# Nanobody replacements on a helical face of HPr

The nanobody covers a mostly helical surface of the phosphocarrier protein HPr from a Gammaproteobacteria bacterium. Hydrophobic side chains lie there among glutamates, threonines and basic residues, with a histidine on a neighbouring strand.

HPr sequence: MSEPMVIRHCCKIVNNHGLHTRSAAAIVELAKRFQCSIVLSSDKGESDATDMLRLMLLEASIDKEICIEASGEGAKEAVIAMTELIETGFGE

Starting nanobody: QVQLQESGGGLVQPGGSLRLSCAASGRTSNYYAMSWFRQAPGKEREFVAVATSRGGSTFYADSVQGRFTVSRDDAKNTVYLQMNSLKPEDTAVYYCAISTNPRFPFDVDYWGQGTQVTVSS

Backbone model:
Amino acid sequence: MSEPMVIRHCCKIVNNHGLHTRSAAAIVELAKRFQCSIVLSSDKGESDATDMLRLMLLEASIDKEICIEASGEGAKEAVIAMTELIETGFGE
Amino acid sequence: QVQLQESGGGLVQPGGSLRLSCAASGRTSNYYAMSWFRQAPGKEREFVAVATSRGGSTFYADSVQGRFTVSRDDAKNTVYLQMNSLKPEDTAVYYCAISTNPRFPFDVDYWGQGTQVTVSS
Repeated sequence: MSEPMVIRHCCKIVNNHGLHTRSAAAIVELAKRFQCSIVLSSDKGESDATDMLRLMLLEASIDKEICIEASGEGAKEAVIAMTELIETGFGE
Repeated sequence: QVQLQESGGGLVQPGGSLRLSCAASGRTSNYYAMSWFRQAPGKEREFVAVATSRGGSTFYADSVQGRFTVSRDDAKNTVYLQMNSLKPEDTAVYYCAISTNPRFPFDVDYWGQGTQVTVSS
């Protein structure tokens, strides 16, 4: 119960469509695999990784930076997984 | 199948440096996460560092953050671990690892044979 630290990592959107319906759904599905709190952010705002509509409001297009913050049990694993999902273009 | 071969281990004094290499051969892909784990005598194998499958990001165990640097050369299918400011507690067999599911690099599909690193006076 002693993990107060936030793990943060920023990476770039690499797929042409960026963050929209299909890629946001991929983020939500991945986030369900973890027990920790995961927040994504862009220059447009922040969203919990499980909030599909707010994720789409981040307006993250190709070459834009998106940052991942996680806290709680498994936070590092969650940030690694989200980073891989983003860096591989959401499997597109 | 993928084969992994580590090299660069050895005996070094505290405060010293070593650079480990791990060459992957066989049916390799730029889309694999490449990582380092280590196992000290009597302890569980533990995560050390990972370079993401596209090589844009690196992550480290807290115990080595700021002292170790992982990097990869995709043209050679090789991952490196630069180990600086070595401490006796870094003594372990170091294993190279590949995960073919890059989102879950801790689900290792291929392990190397290991290379011994000993930090002692």

At the start, the nanobody's CDR2 loop meets HPr His9 and the helix from Val79 to Thr88. CDR3 reaches the same helix and HPr Leu30, Arg33 and Phe34, while the framework meets HPr Lys76. Numbering is sequential along each chain and follows no antibody scheme.

All structures and outcomes here are computed, and none reflects a measured affinity. Each mutant carries replacements in the nanobody and is compared with the baseline, the best design so far.

## Phe59 to Ala and Arg103 to Met

Phe59 in CDR2 rests against HPr His9, Val79, Ile80 and Thr83, and Arg103 in CDR3 lies on HPr Leu30 and Leu85.

The mutant ranks far lower, so the starting design remains the baseline. No reliable pose emerges. Removing the aromatic ring probably leaves a gap, although Met103 may share the blame.

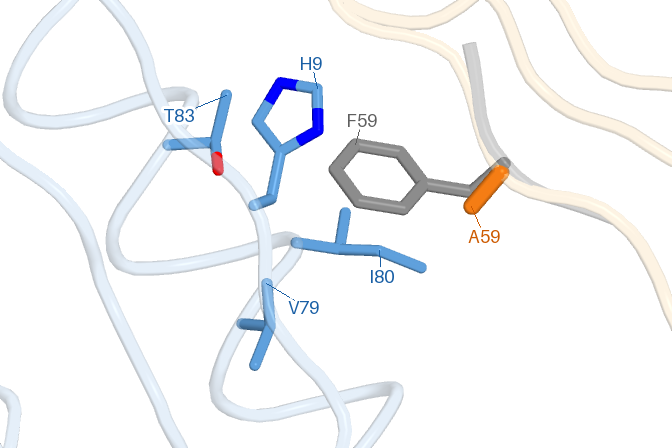
Phe59 to Ala, overlaid on the baseline pose near HPr His9, Val79, Ile80 and Thr83, with the old side chain gray, the new one orange and target residues blue. The close-ups each come from a single predicted structure, whose polar contacts are dashed; the text follows the consensus of the predictions, so the two can differ.

## Arg103 to Ala and Phe104 to Arg

Arg103 contacts HPr Leu30 and Leu85, and its CDR3 neighbour Phe104 leans on HPr Leu30, Arg33 and Phe34.

This mutant is more likely to bind, by the model, and becomes the baseline. Ala103 sits against HPr Arg33, while Arg104 brings a potentially repulsive positive charge near that same residue. Elsewhere, nanobody Val50 meets HPr Ile80, Pro105 meets HPr Glu77, and Ser57 gains a backbone hydrogen bond with HPr Glu87. A closer fit along the helix may outweigh the lost hydrophobic contacts.

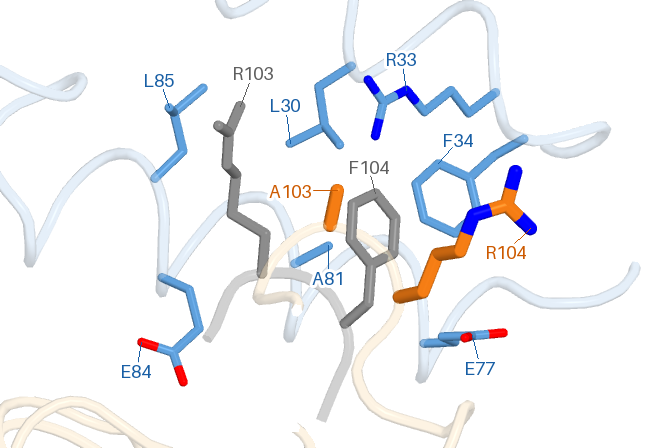
Arg103 to Ala and Phe104 to Arg, with HPr residues including Leu30, Arg33, Phe34 and Leu85.

## Arg54 to Thr and Ala103 to Pro

Arg54 in CDR2 lies against HPr Thr88, and Ala103 against HPr Arg33.

The pair is predicted to destabilize the complex and is dropped. Thr54 hydrogen-bonds to HPr Glu87, and Pro103 contacts HPr Glu84, which nanobody Pro102 leaves. The contacts recently gained by nanobody Ser57 and Pro105 disappear, suggesting that both loops sit less well.

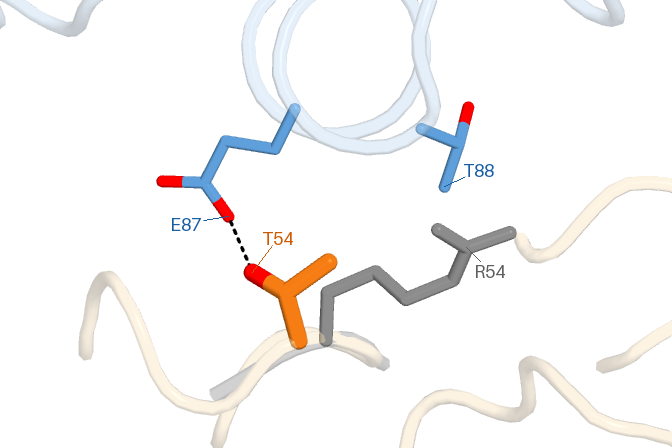
Arg54 to Thr beside HPr Glu87 and Thr88.

## Tyr31 to Lys and Pro102 to Ser

Tyr31 in CDR1 has no persistent contact with HPr, and Pro102 in CDR3 rests on HPr Glu84.

The mutant ranks higher, and both replacements join the baseline. Lys31 also lacks a steady partner, and Ser102 only grazes HPr Ala81 and Glu84. Nanobody Arg104 is no longer close to HPr Arg33. A more flexible loop may relieve that repulsion, or lysine may suit the acidic helix from a distance; the two effects cannot be separated here.

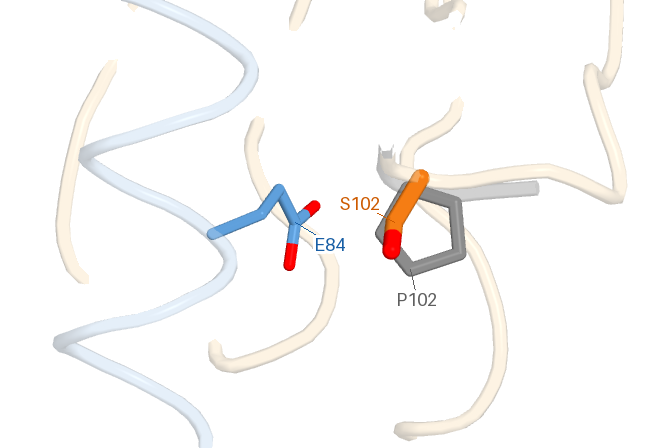
Pro102 to Ser beside HPr Glu84.

## Thr52 to Gln and Ser57 to Asp

In CDR2, Thr52 touches HPr Glu84 and hydrogen-bonds to Glu87, while Ser57 hydrogen-bonds to HPr His9 and Glu87.

By the model, the mutant is far less likely to bind, and the baseline stands. Its placement is uncertain. Glutamine may be too long for the site, and aspartate would put a negative charge beside HPr Glu87 in place of a hydrogen-bond donor.

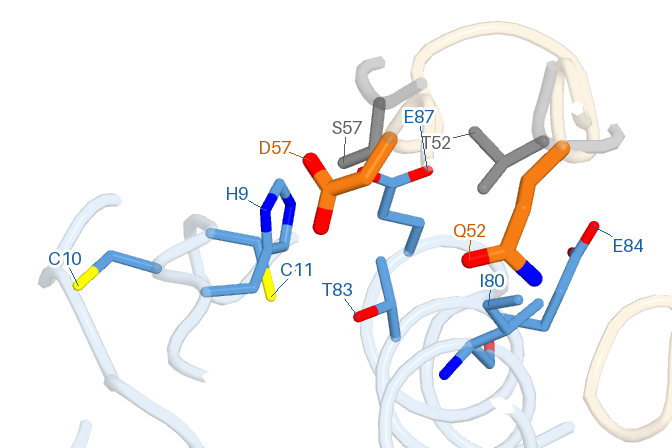
Thr52 to Gln and Ser57 to Asp, overlaid on the baseline pose near HPr His9, Glu84 and Glu87.

## Ser102 to Asp and Pro105 to Leu

Ser102 lightly brushes HPr Ala81 and Glu84. Further along CDR3, Pro105 nestles against HPr Glu77, Ile80 and Ala81.

The mutant ranks lower and is set aside. Asp102 sits near the like charge of HPr Glu84, and Leu105 retains only HPr Ile80. Repulsion and a poorer fit plausibly both contribute.

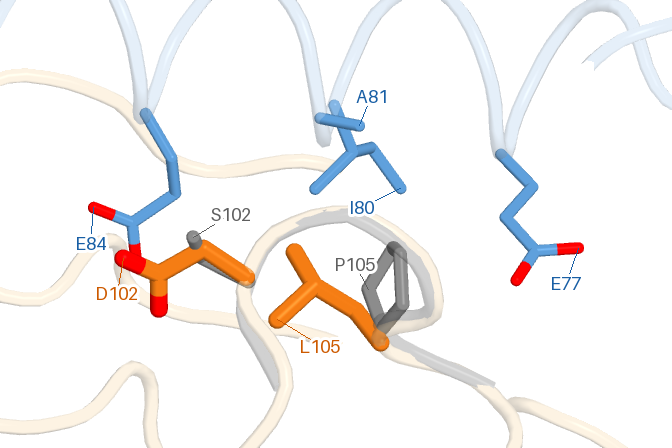
Ser102 to Asp and Pro105 to Leu, with HPr Glu77, Ile80, Ala81 and Glu84.

## Ser53 to Asn and Arg54 to Lys

Ser53 in CDR2 holds HPr Glu84 through backbone and side-chain hydrogen bonds, and Arg54 contacts HPr Thr88.

These replacements are predicted to destabilize the complex, and neither is kept. Asn53 preserves just the backbone bond, while Lys54 leaves HPr Thr88 and skims Glu87. Both exchanges are chemically mild, so the precise geometry of the side chains seems to matter.

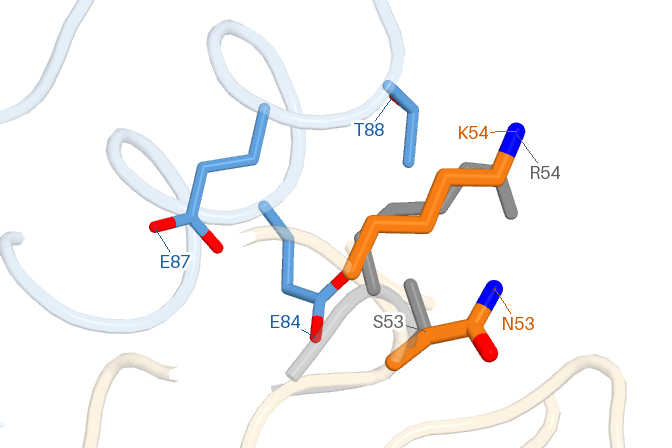
Ser53 to Asn and Arg54 to Lys, with HPr Glu84, Glu87 and Thr88.

## Ala33 to Lys and Pro105 to Gly

The nanobody's Ala33, in CDR1, just reaches HPr Glu84. Pro105 covers HPr Glu77, Ile80 and Ala81.

The mutant ranks far below the baseline. Lys33 contacts HPr Glu84, but Gly105 keeps only a faint touch on HPr Ala81. Nanobody Phe47, Thr52 and Phe106 lose interactions, and Arg104 again approaches HPr Arg33. Glycine removes proline's surface and rigidity, which probably loosens CDR3, while lysine may crowd nanobody Thr52.

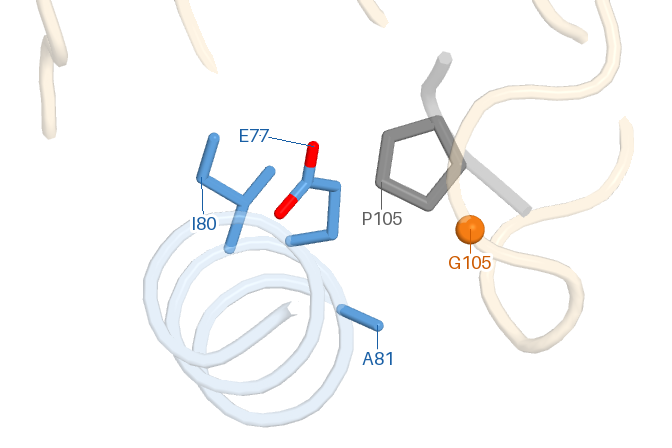
Pro105 to Gly beside HPr Glu77, Ile80 and Ala81.

## Thr52 to Ser and Ser53 to Asn

Thr52 lies against HPr Glu84 and hydrogen-bonds to Glu87, and Ser53 hydrogen-bonds to HPr Glu84.

A large destabilization is predicted, so the baseline holds. Ser52 still bonds to HPr Glu87 but no longer rests on Glu84, and Asn53 again keeps only its backbone bond. The drop exceeds that of the earlier Asn53 mutant, hinting that threonine's methyl group matters, though the two also differ at position 54.

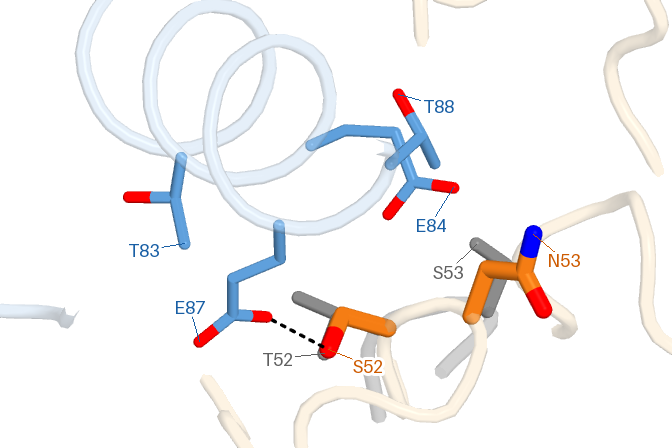
Thr52 to Ser and Ser53 to Asn, with HPr Thr83, Glu84, Glu87 and Thr88.

## Arg54 to Ser and Pro105 to Leu

Arg54 leans on HPr Thr88, and Pro105 on HPr Glu77, Ile80 and Ala81.

The model makes this mutant less likely to bind, and it is dropped. Ser54 hydrogen-bonds to HPr Glu87, Leu105 again touches only HPr Ile80, and framework Phe47 loses HPr Lys76. As with Thr54, the new hydrogen bond apparently fails to offset the lost packing.

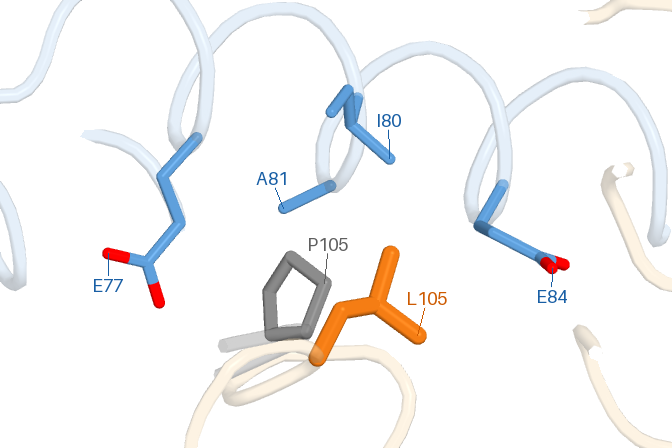
Pro105 to Leu among HPr Glu77, Ile80, Ala81 and Glu84.

## Phe59 to Met and Asp107 to Trp

Phe59 covers HPr His9, Val79, Ile80 and Thr83, whereas Asp107 in CDR3 has only marginal contact with HPr Glu77.

The mutant ranks far lower and is discarded. Met59 reaches the same residues as phenylalanine, Trp107 finds no lasting partner, and nanobody Phe47 gains HPr Ile80. These contacts do not explain so large a drop. A flexible chain may fill the patch less well than a ring, or tryptophan may disturb CDR3.

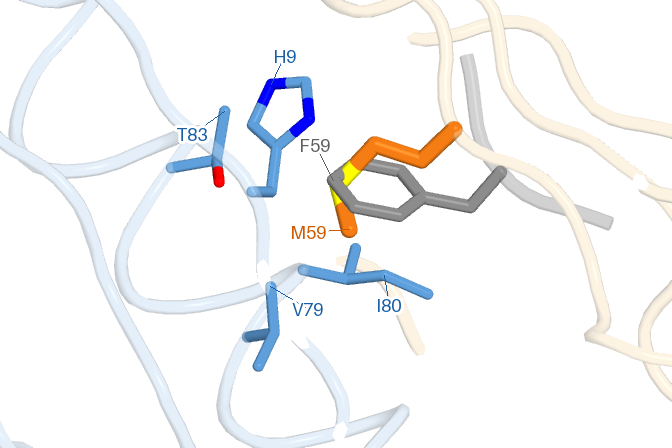
Phe59 to Met beside HPr His9, Val79, Ile80 and Thr83.

## Phe59 to Tyr and Asp107 to Gly

Phe59 spans HPr His9 and the helix around Ile80, and Asp107 grazes HPr Glu77.

The pair is predicted to destabilize the complex strongly, leaving the baseline unchanged. There is no trustworthy pose to inspect. Tyrosine's hydroxyl may not fit the patch, but both mutants lacking Asp107 fare badly, so that residue could also help shape CDR3.

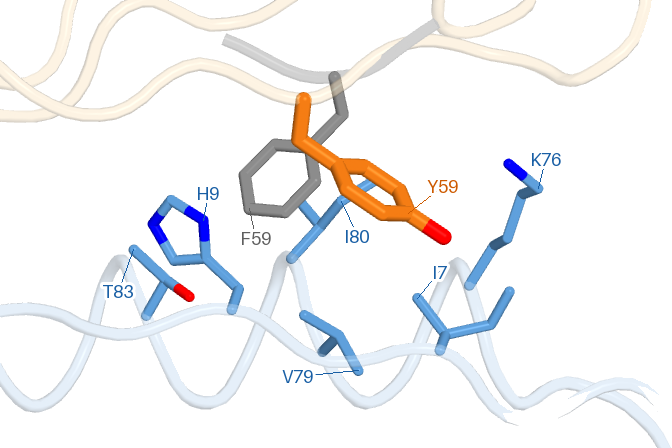
Phe59 to Tyr, overlaid on the baseline pose near HPr Ile7, His9, Val79, Ile80 and Thr83.

## Ala33 to Leu and Ser57 to Ala

Nanobody Ala33 sits at the edge of HPr Glu84, and Ser57 bridges HPr His9 and Glu87 with hydrogen bonds.

The mutant ranks lower and is not carried forward. Ala57 still touches HPr His9 but loses those bonds. Leu33 and nanobody Ser102 now press on HPr Glu84, while nanobody Thr52 loses that contact. The missing hydroxyl is a likely cost, perhaps compounded by crowding from leucine.

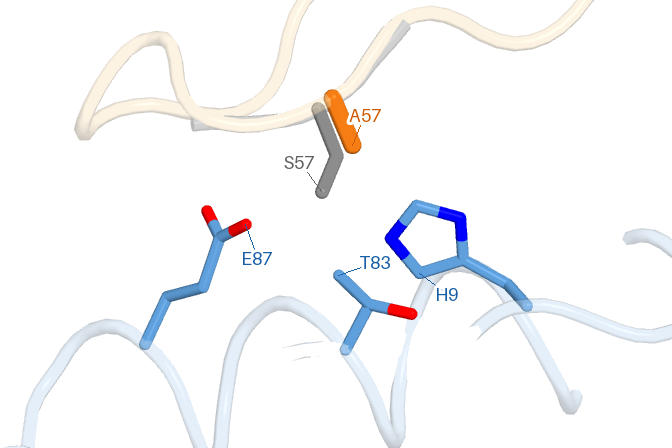
Ser57 to Ala beside HPr His9, Thr83 and Glu87.

## Ser57 to Met and Val108 to Ile

Ser57 bonds to HPr His9 and Glu87, while Val108 in CDR3 makes no consistent target contact.

Binding is far less likely, by the model, and the baseline stays. The mutant cannot be placed with confidence. Methionine lacks the hydroxyl and adds bulk, which may explain a larger drop than with alanine, although an effect of Ile108 remains possible.

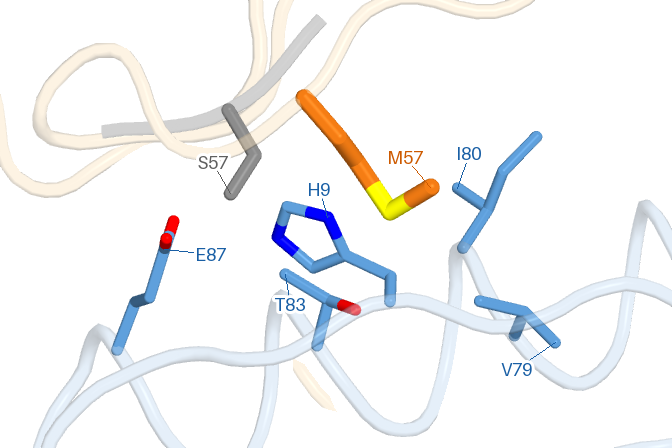
Ser57 to Met, overlaid on the baseline pose near HPr His9, Thr83 and Glu87.

## Ser53 to His and Asn101 to Val

Ser53 hydrogen-bonds to HPr Glu84, and Asn101 in CDR3 brushes HPr Arg33.

This mutant ranks far lower and is dropped, with no dependable pose. A histidine ring may be unable to reproduce serine's close approach to the glutamate. Valine's contribution is unresolved.

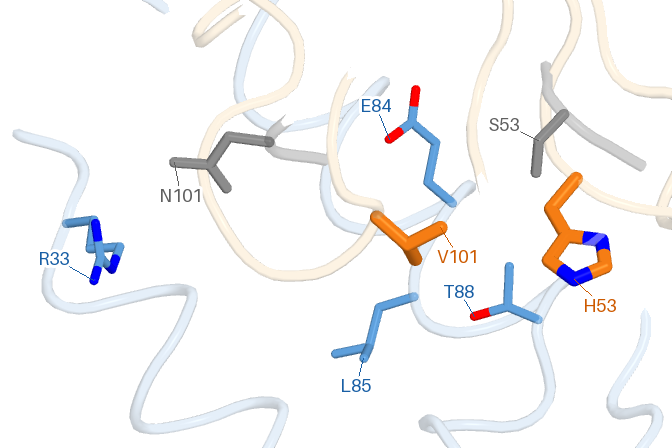
Ser53 to His and Asn101 to Val, overlaid on the baseline pose near HPr Arg33, Glu84, Leu85 and Thr88.

## Asn101 to Phe and Pro105 to Ile

Asn101 scarcely reaches HPr Arg33, while Pro105 fits against HPr Glu77, Ile80 and Ala81.

The replacements are predicted to destabilize the complex greatly, and neither is retained. Phe101 has no steady contact, and Ile105 keeps only HPr Ile80. Nanobody Phe106 loses its backbone hydrogen bond to HPr Glu77, and Phe47 parts from HPr Lys76. Proline may set a backbone shape that positions the next residue.

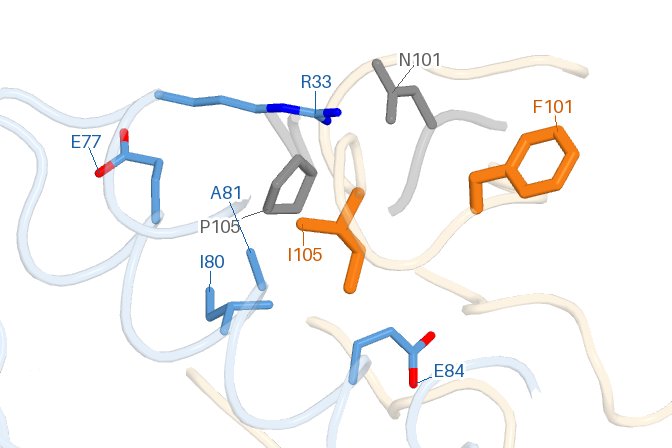
Asn101 to Phe and Pro105 to Ile, with HPr Arg33, Glu77, Ile80, Ala81 and Glu84.

## Gly56 to Leu and Asn101 to Lys

Gly56 in CDR2 makes glancing contact with HPr Glu87, as Asn101 does with HPr Arg33.

The mutant ranks about level with the baseline, which stays in place. Leu56 lies against HPr Glu87, and Lys101 has no regular partner. Both positions may be tolerant, or their effects may cancel.

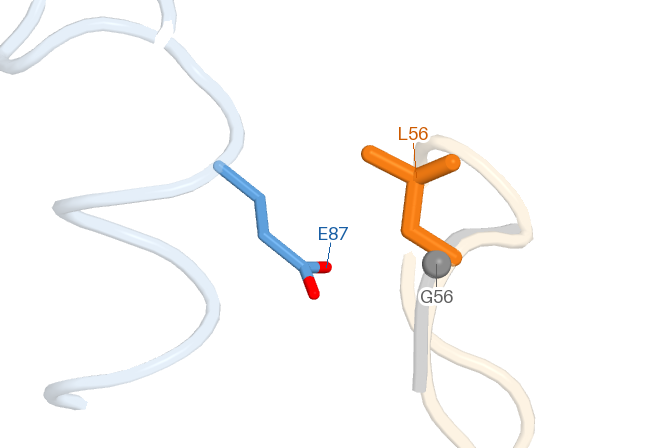
Gly56 to Leu beside HPr Glu87.

## What HPr wants from a binder

The best design carries Tyr31 to Lys, Pro102 to Ser, Arg103 to Ala and Phe104 to Arg. It ranks far higher than the start, and its interface is predicted with confidence.

Final nanobody: QVQLQESGGGLVQPGGSLRLSCAASGRTSNKYAMSWFRQAPGKEREFVAVATSRGGSTFYADSVQGRFTVSRDDAKNTVYLQMNSLKPEDTAVYYCAISTNSARPFDVDYWGQGTQVTVSS

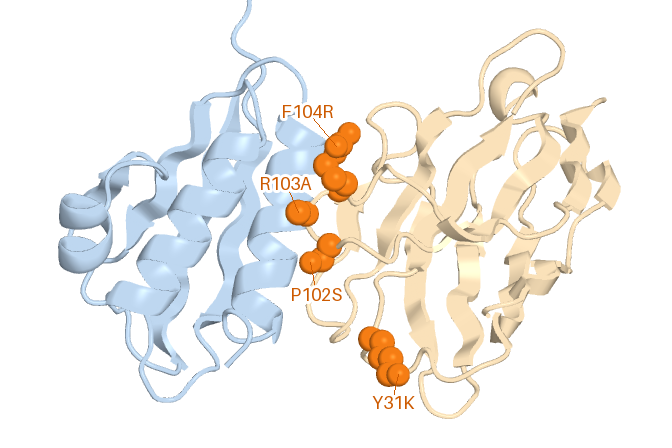
The final complex, with HPr pale blue, the nanobody pale orange and the side chains that differ from the start as orange spheres.

The predictions favor small hydroxyl-bearing side chains in CDR2: Thr52, Ser53 and Ser57 supply hydrogen bonds to HPr Glu84, Glu87 and His9. They also favor Phe59 on the patch around HPr Val79 and Ile80, and the long Arg54 against HPr Thr88. In CDR3, rigid Pro105 and aromatic Phe106 cover HPr Glu77 and Ile80. Nanobody Val50 adds contact with HPr Ile80, while framework Phe47, Tyr60 and Asp62 engage HPr Lys76, the last through a salt bridge; these supporting residues and Phe106 are untested.

The modelled gains come with smaller side chains at nanobody positions 102 and 103, paired with basic ones at 31 and 104. Because every mutant changes two residues, individual preferences remain inferences. On that footing, the predictions argue against bulk or lost hydroxyls at nanobody positions 52, 53 and 57, against acidic residues facing the HPr glutamates, and against replacing the nanobody's Phe59, Pro105 or possibly Asp107.